Interviewer: The target is a carrier domain-containing protein from Actinomycetes.

Target sequence: MLHSTGMTDQLMASPRSERRTVLEEIVVAEFKTALLMPDDEELPLEDSFFELGMTSLLLTMVKQRLEERLGRGISSTALFNQPTVERLTDHLASDVLADVFEAN

Starting minibinder sequence: SLEELLAAHFEQFKEFVAAIYEAGEISPNSIEVVLDFARDALANRQTRFAPVLRKLLARFRDQIPDDAYDELSSIAEELEAI

This is the structural model for those sequences.
């Protein structure tokens, strides 16, 4: 199991302009794992999770894995109401990890 | 474990439903999310969803289309029979 503080340290060590991209890569990796997608397949970032084959149970698993990696709680309501990778990543950056994204 | 995942699944459902009560209305998007939760709950025999579903359906009957209402009611009934 990865330590959650290591991932937020990685984000803060990255230049501010790159943090969103690094976070997106983390989120994409977790969704690909849950969907059993090949590493080389492109995940549509703007399609609804549910159109991609996610279910509430699989999304529960993704939420738990993201919380472990990031060391932060993620609102269930936010997750289910922002049902694309792009919107979830924006929520994580602007709310859950706002302090990390503001740090030098 | 599967047991821990199913417990988390139910906790997330309750949290989502609580937000619906706070809003005082259930949107078409929220109905679709509740349907997805209910279908997963039935597939995994999570009987504790039934009373939460029943209460939600009773509170928001006017705002739930008949087809969604019928499916959710059927799921609740099946869960109660387990």
């Amino acid at each position: 199991m990865l330590h959650s503080t290591g991932m937020t340290d990685q984000l803060m060590a990255s230049p501010r302009s790159e943090r969103r991209t690094v976070l997106e890569e983390i989120v994409v990796a977790e969704f690909k794992t849950a969907l059993l997608m090949p590493d080389d397949e492109e995940l549509p970032l703007e399609d609804s999770f549910f159109e991609l084959g996610m279910t509430s149970l699989l999304l529960t698993m993704v939420k738990q894995r993201l919380e472990e990696r990031l060391g932060r709680g993620i609102s269930s309501t936010a997750l289910f109401n922002q049902p694309t990778v792009e919107r979830l990543t924006d929520h994580l950056a602007s709310d859950v990890l706002a302090d990390v994204f503001e740090a030098n | 474990s599967l047991e821990e995942l199913l417990a988390a699944h139910f906790e997330q459902f309750k949290e989502f439903v609580a937000a619906i009560y706070e809003a005082g209305e259930i949107s078409p998007n929220s109905i679709e999310v509740v349907l997805d939760f209910a279908r997963d709950a039935l597939a995994n025999r999570q009987t504790r969803f039934a009373p939460v579903l029943r209460k939600l359906l009773a509170r928001f009957r006017d705002q739930i289309p008949d087809d969604a209402y019928d499916e959710l009611s059927s799921i609740a009934e099946e869960l109660e029979a387990i």

All structures and outcomes here are computed predictions, unconfirmed by experiment.

The first step changes the binder's glutamate 15 to methionine and phenylalanine 16 to lysine. The original residues rest on target Ser76 and Phe80, respectively. What's that likely to do to binding?

Designer: Likely diminish it greatly, the prediction says. Met15 still meets target Ser76, but Lys16 leaves Phe80 and only grazes Asn81. Binder Leu6 and Asn29 also lose contacts. Replacing an aromatic ring with a charge beside a hydrophobic patch is the probable cost.

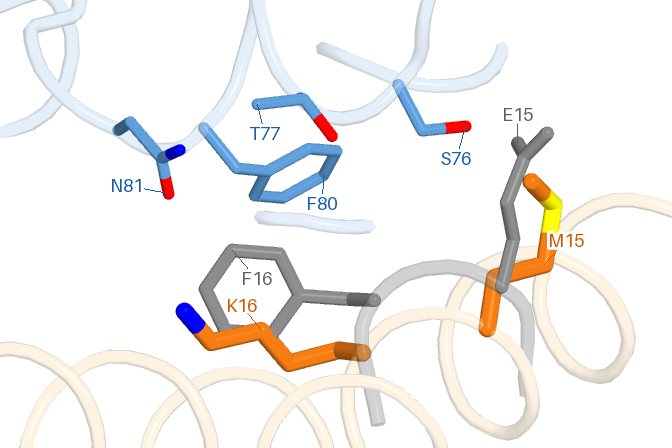
Glutamate 15 to methionine and phenylalanine 16 to lysine near target Ser76, Phe80 and Asn81, with old side chains gray, new ones orange and target residues blue. Each close-up shows one of several predicted models, with close polar atoms joined by dashes; some don't hold up in repeat predictions, and the text doesn't count them.

Interviewer: Binder Leu5 lies against target Leu57, Thr60 and Met61. Does leucine 5 to phenylalanine, with glutamate 15 to asparagine, weaken or strengthen the association?

Designer: Weakens it, as modelled. Phe5 keeps the same neighbours, while Asn15 only brushes target Ser76 and Thr77. Binder Leu6 slips off target Leu57, and binder Asp36 off Phe50, so the bulkier ring may disturb the fit.

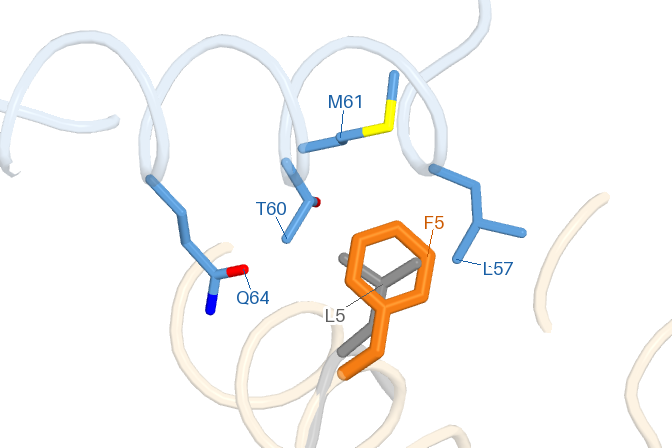
Leucine 5 to phenylalanine beside target Leu57, Thr60 and Met61.

Interviewer: Binder Asn29 hydrogen-bonds to target Asn81, and binder Asn44 just reaches Leu57. With asparagine 29 to phenylalanine and asparagine 44 to tyrosine, is binding predicted to be stronger?

Designer: No, it appears comparable. Phe29 settles on target Phe80 and Pro83, and Tyr44 on Leu57. The added packing may only offset the lost hydrogen bond.

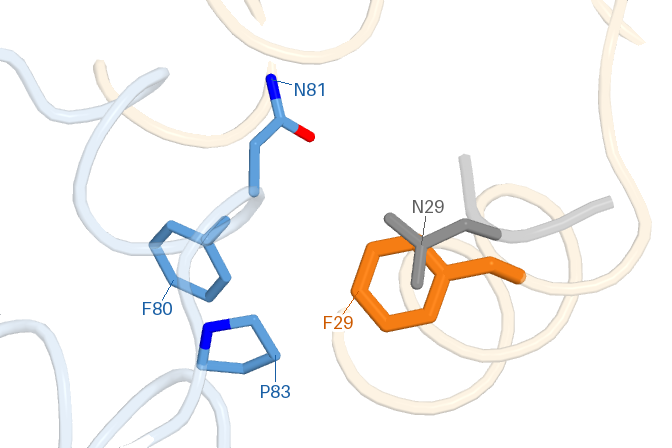
Asparagine 29 to phenylalanine near target Phe80, Asn81 and Pro83.

Interviewer: Binder His9 hydrogen-bonds to target Ser56 and touches Leu57. What's histidine 9 to asparagine, with asparagine 44 to glutamate, likely to do?

Designer: Likely nothing to predicted binding. Asn9 hydrogen-bonds to target Ser56 and Thr60, and both new residues contact Leu57. Asparagine seems able to fill histidine's polar role, although binder Glu15 loses its packing on target Ser76 and binder Asp40 its bond to Thr55.

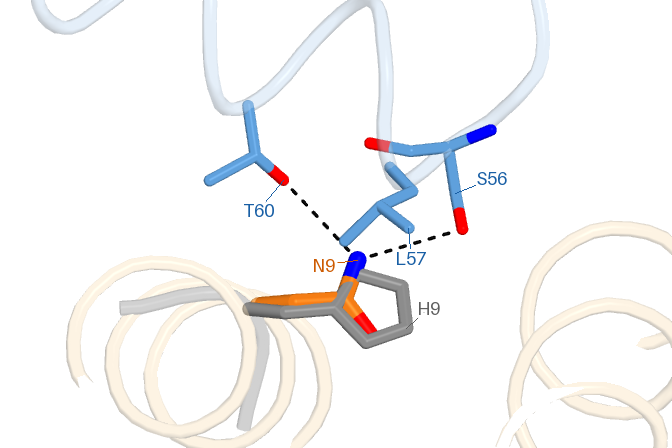
Histidine 9 to asparagine with target Ser56, Leu57 and Thr60.

Interviewer: Take leucine 5 to threonine and phenylalanine 16 to valine, where the originals cover the target's Leu57 patch and Phe80. Is the association weakened or strengthened?

Designer: Weakened, in the prediction. Thr5 gives up its packing for a hydrogen bond to target Gln64. Val16 still reaches Phe80, but binder Asn29 loses its bond to Asn81. Both smaller side chains probably bury less hydrophobic surface.

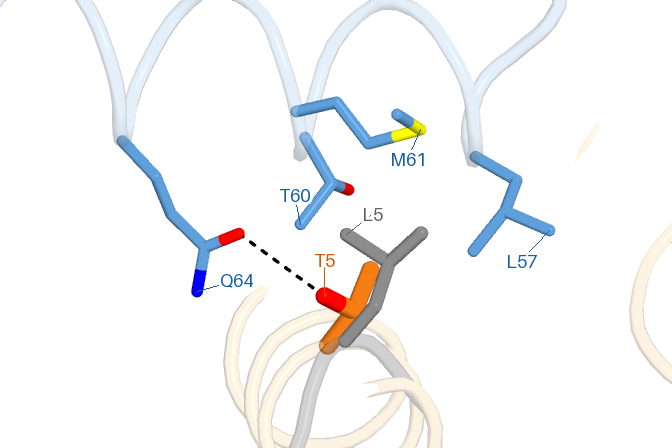
Leucine 5 to threonine near target Leu57, Met61 and Gln64.

Interviewer: Binder Phe37 sits against target Ser56 and Phe80. Is phenylalanine 37 to aspartate, together with leucine 5 to phenylalanine, predicted to bind more strongly?

Designer: No, it appears to bind far more weakly, and no reliable bound arrangement emerges. The earlier Phe5 variant still docked, so I suspect the charge placed beside target Phe80.

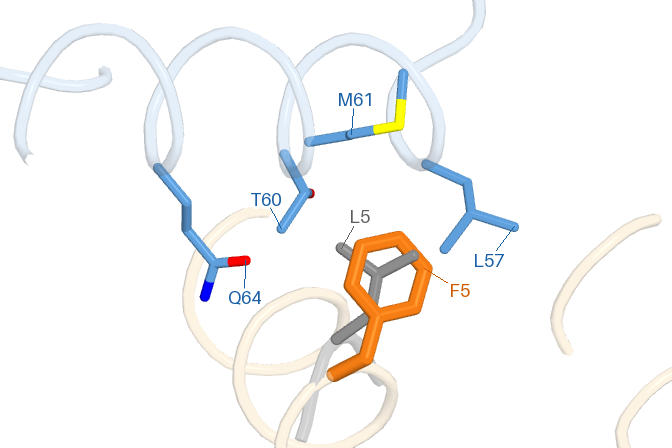
Leucine 5 to phenylalanine with target Leu57, Thr60, Met61 and Gln64.

Interviewer: Binder Ala8 skims target Thr60 and Gln64. Binder Gln12 contacts Thr60, Lys63 and Ser76, with a backbone hydrogen bond to that serine. What are alanine 8 to leucine and glutamine 12 to lysine likely to do?

Designer: Likely cut predicted binding sharply. The binder's placement becomes too uncertain to read contacts from. Lys12 might repel target Lys63, or Leu8 might crowd the interface.

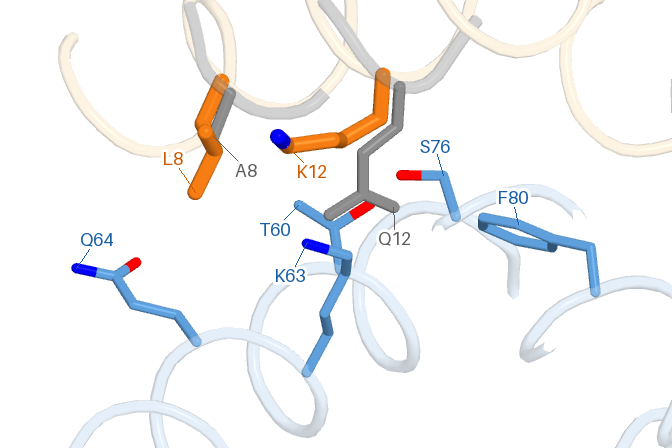
Glutamine 12 to lysine and alanine 8 to leucine near target Thr60, Lys63 and Gln64.

Interviewer: Still on the starting design, consider asparagine 29 to histidine and glutamate 32 to phenylalanine. Asn29 bonds to target Asn81, while Glu32 has no stable partner. Does this weaken or strengthen the association?

Designer: Strengthens it, as computed, making this the best design so far, and both edits carry forward. His29 hydrogen-bonds to the backbone of target Phe80, and Phe32 lies against target Phe50. Either the new bond or the aromatic packing could explain the gain. Binder Glu15 stops packing against target Ser76 but hydrogen-bonds to it.

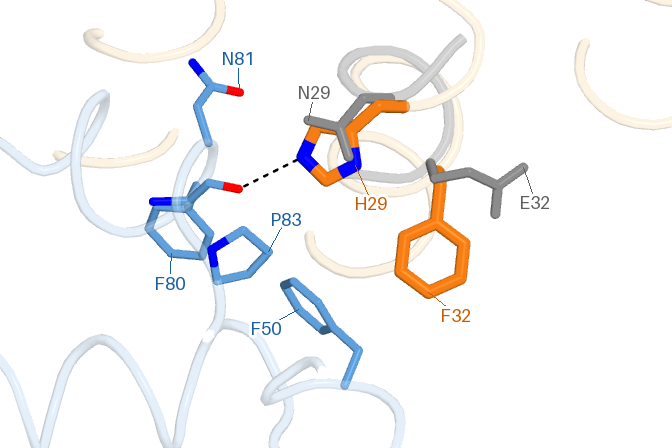
Asparagine 29 to histidine and glutamate 32 to phenylalanine with target Phe50, Phe80 and Asn81.

Interviewer: Binder Asp40 hydrogen-bonds to target Thr55, Ser56 and the backbone of Ser56 and Leu57, where binder His9 also sits. Are histidine 9 to valine and aspartate 40 to histidine predicted to tighten binding?

Designer: No, it appears weaker. Val9 touches target Leu57 and Thr60, and His40 touches Leu57, but the hydrogen bonds from both positions vanish. That loss probably outweighs some extra packing by binder His29.

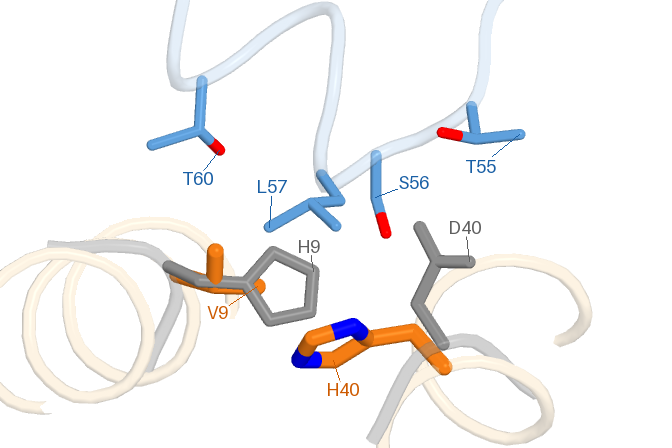
Histidine 9 to valine and aspartate 40 to histidine beside target Thr55, Ser56 and Leu57.

Interviewer: What's the likely effect of leucine 5 to asparagine and phenylalanine 37 to tyrosine, at the contacts with the target's Leu57 patch and Phe80?

Designer: A large drop in predicted binding. Tyr37 keeps target Ser56 and Phe80, whereas Asn5 retains only Met61. A polar amide probably suits that hydrophobic patch poorly, though burying the tyrosine hydroxyl could cost something too.

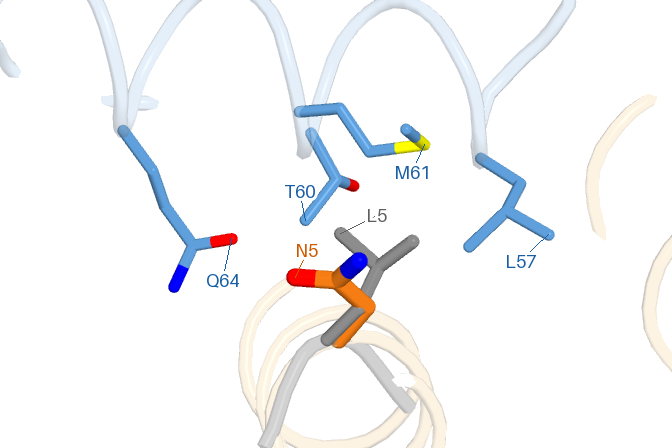
Leucine 5 to asparagine near target Leu57, Thr60 and Met61.

Interviewer: Binder Glu4, next to the well-packed Leu5, hardly reaches target Gln64. Do glutamate 4 to histidine and leucine 5 to arginine weaken or strengthen the association?

Designer: They're predicted to weaken it greatly. His4 stays marginal, Arg5 holds only target Met61, and binder Asp40 stops packing against Leu57. Again, uncovering the hydrophobic patch looks like the main problem.

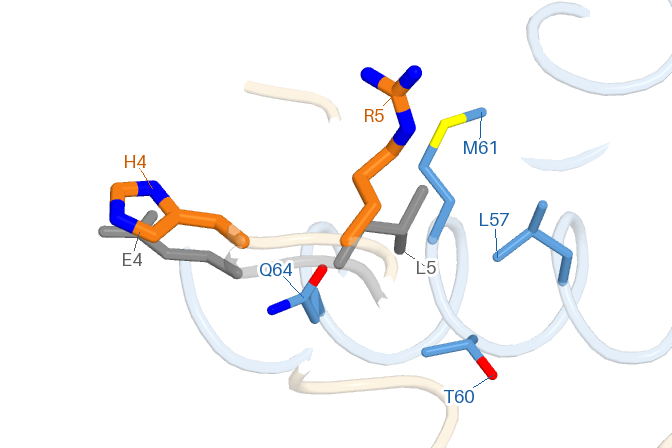
Leucine 5 to arginine and glutamate 4 to histidine with target Leu57, Met61 and Gln64.

Interviewer: This step pairs glutamate 15 to arginine with aspartate 40 to histidine. The originals hydrogen-bond to target Ser76 and around Ser56, respectively. Is stronger binding predicted?

Designer: No, it appears comparable. Arg15 sits near the like charge of target Lys63, and His40 rests on Thr55 without aspartate's hydrogen bonds. The contacts don't explain this tolerance. It does hint that Val9 was the costlier edit in the earlier His40 pairing.

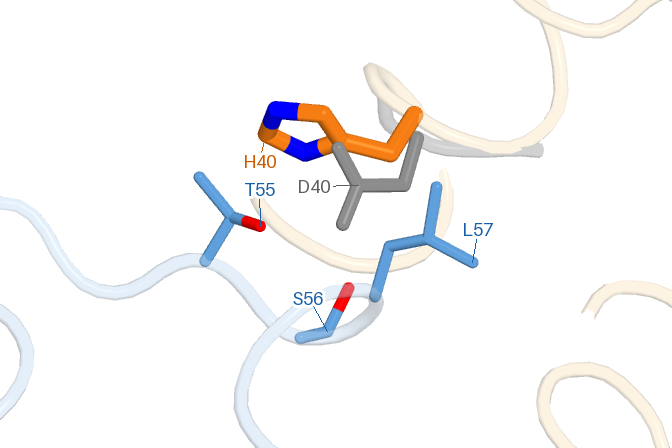
Aspartate 40 to histidine beside target Thr55, Ser56 and Leu57.

Interviewer: What's leucine 5 to phenylalanine likely to do alongside phenylalanine 37 to glutamate, which replaces the ring against target Ser56 and Phe80?

Designer: Likely diminish binding severely, with no dependable docking predicted. As with aspartate, an acid at position 37 is probably hard to bury against target Phe80.

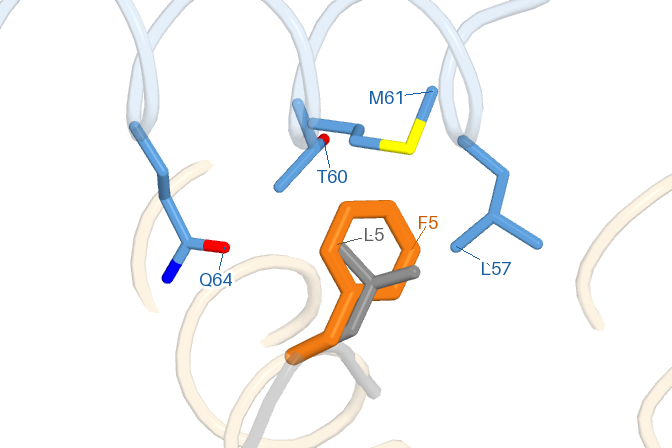
Leucine 5 to phenylalanine, with the variant laid onto the earlier design's pose, near target Leu57, Thr60 and Met61.

Interviewer: Binder Ala8 makes only glancing contact, and binder Glu15 bonds to target Ser76. Do alanine 8 to tyrosine and glutamate 15 to tryptophan weaken or strengthen the association?

Designer: Neither, as modelled. Tyr8 lies on target Thr60 and Gln64 and hydrogen-bonds to Lys63 and Glu67. However, Trp15 scarcely meets target Ser76, and binder Gln12 loses its packing there, so gains and losses may cancel.

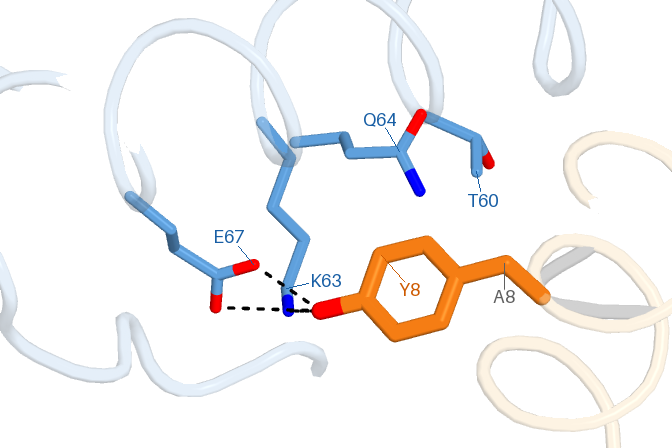
Alanine 8 to tyrosine with target Thr60, Lys63, Gln64 and Glu67.

Interviewer: Binder Phe16 touches target Phe80, while binder Asp36 touches Phe50 and Thr55 and hydrogen-bonds to Ser56. Are phenylalanine 16 to tyrosine and aspartate 36 to threonine predicted to give stronger binding?

Designer: Yes, it appears stronger, and both edits join the best design so far. Tyr16 keeps target Phe80, adds Thr77 and hydrogen-bonds to Asn81. Thr36 fits against target Phe50 and Ser56 without aspartate's hydrogen bonds. The gain may come from the tyrosine hydroxyl, from removing a charge beside Phe50, or both.

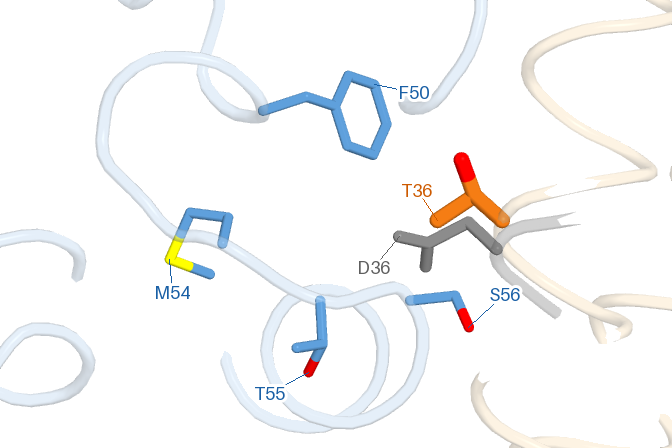
Aspartate 36 to threonine near target Phe50, Thr55 and Ser56.

Interviewer: Binder Phe32 and Thr36 now both contact target Phe50. What are phenylalanine 32 to proline and threonine 36 to serine likely to do?

Designer: Likely reduce predicted binding. Ser36 hydrogen-bonds with target Ser56, but neither new residue packs against Phe50, and binder His29 loses its bond to Phe80. Exposing Phe50 probably hurts, and proline may also distort the binder's second helix.

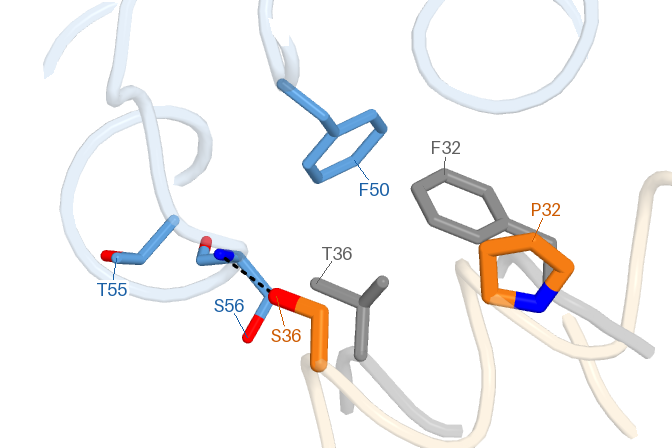
Threonine 36 to serine and phenylalanine 32 to proline beside target Phe50, Thr55 and Ser56.

Interviewer: Binder Gln12 lies against target Thr60, Lys63 and Ser76, and binder Ala19 grazes Thr77. Do glutamine 12 to valine and alanine 19 to glycine weaken or strengthen the association?

Designer: They strengthen it in the prediction, and both are kept. Val12 contacts target Lys63 and now Phe80, Gly19 remains peripheral, and binder Glu15 gains a hydrogen bond to target Ser76. Valine plausibly extends the hydrophobic cluster around Phe80, though its effect can't be separated from glycine's.

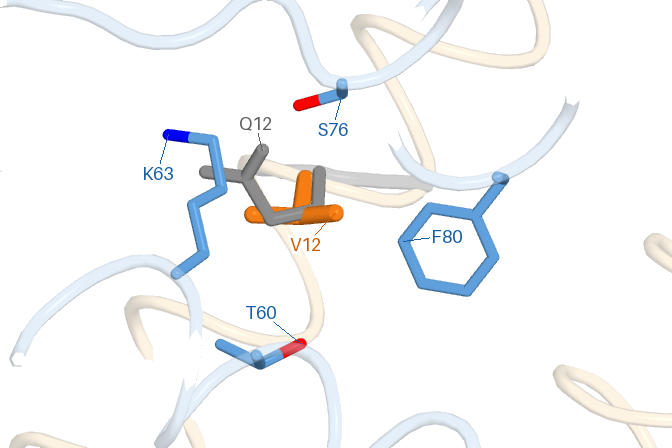
Glutamine 12 to valine with target Thr60, Lys63, Ser76 and Phe80.

Interviewer: Which design comes out best overall?

Designer: That one, carrying Val12, Tyr16, Gly19, His29, Phe32 and Thr36. It is predicted to bind far better than the start, with a confidently modelled interface.

Its sequence: SLEELLAAHFEVFKEYVAGIYEAGEISPHSIFVVLTFARDALANRQTRFAPVLRKLLARFRDQIPDDAYDELSSIAEELEAI

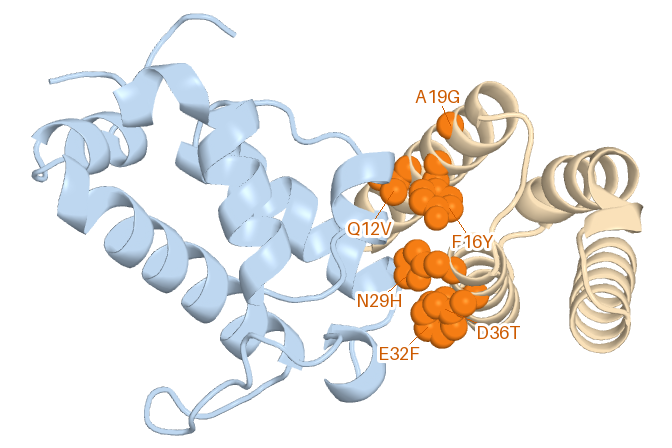
The whole final complex, with the target pale blue, the binder pale orange and side chains that differ from the start as orange spheres.

Interviewer: What does this target want from a binder?

Designer: The predictions favor hydrophobic cover in three places. Target Phe80 takes binder Val12, Tyr16, Val33 and Phe37. Target Phe50 takes an aromatic ring at binder position 32 and threonine at 36. The patch of target Leu57, Thr60 and Met61 takes binder Leu5, helped by Leu6. Every variant replacing Leu5 fares worse, though each carries a second edit.

Around these, the predictions favor hydrogen-bonding side chains: histidine or asparagine at binder position 9 for target Ser56, tyrosine at 16 for Asn81, and histidine at 29 for the Phe80 backbone. Binder Glu15 and Asp40 also form hydrogen bonds but appear replaceable, and extra contacts from positions 8 and 44 bring no clear gain in the pairs tried.

The paired edits argue against polar or bulkier residues at binder position 5, lysine at 12 or 16, an acid at 37, proline at 32, and removing the hydrogen bonds of 9 and 40 together.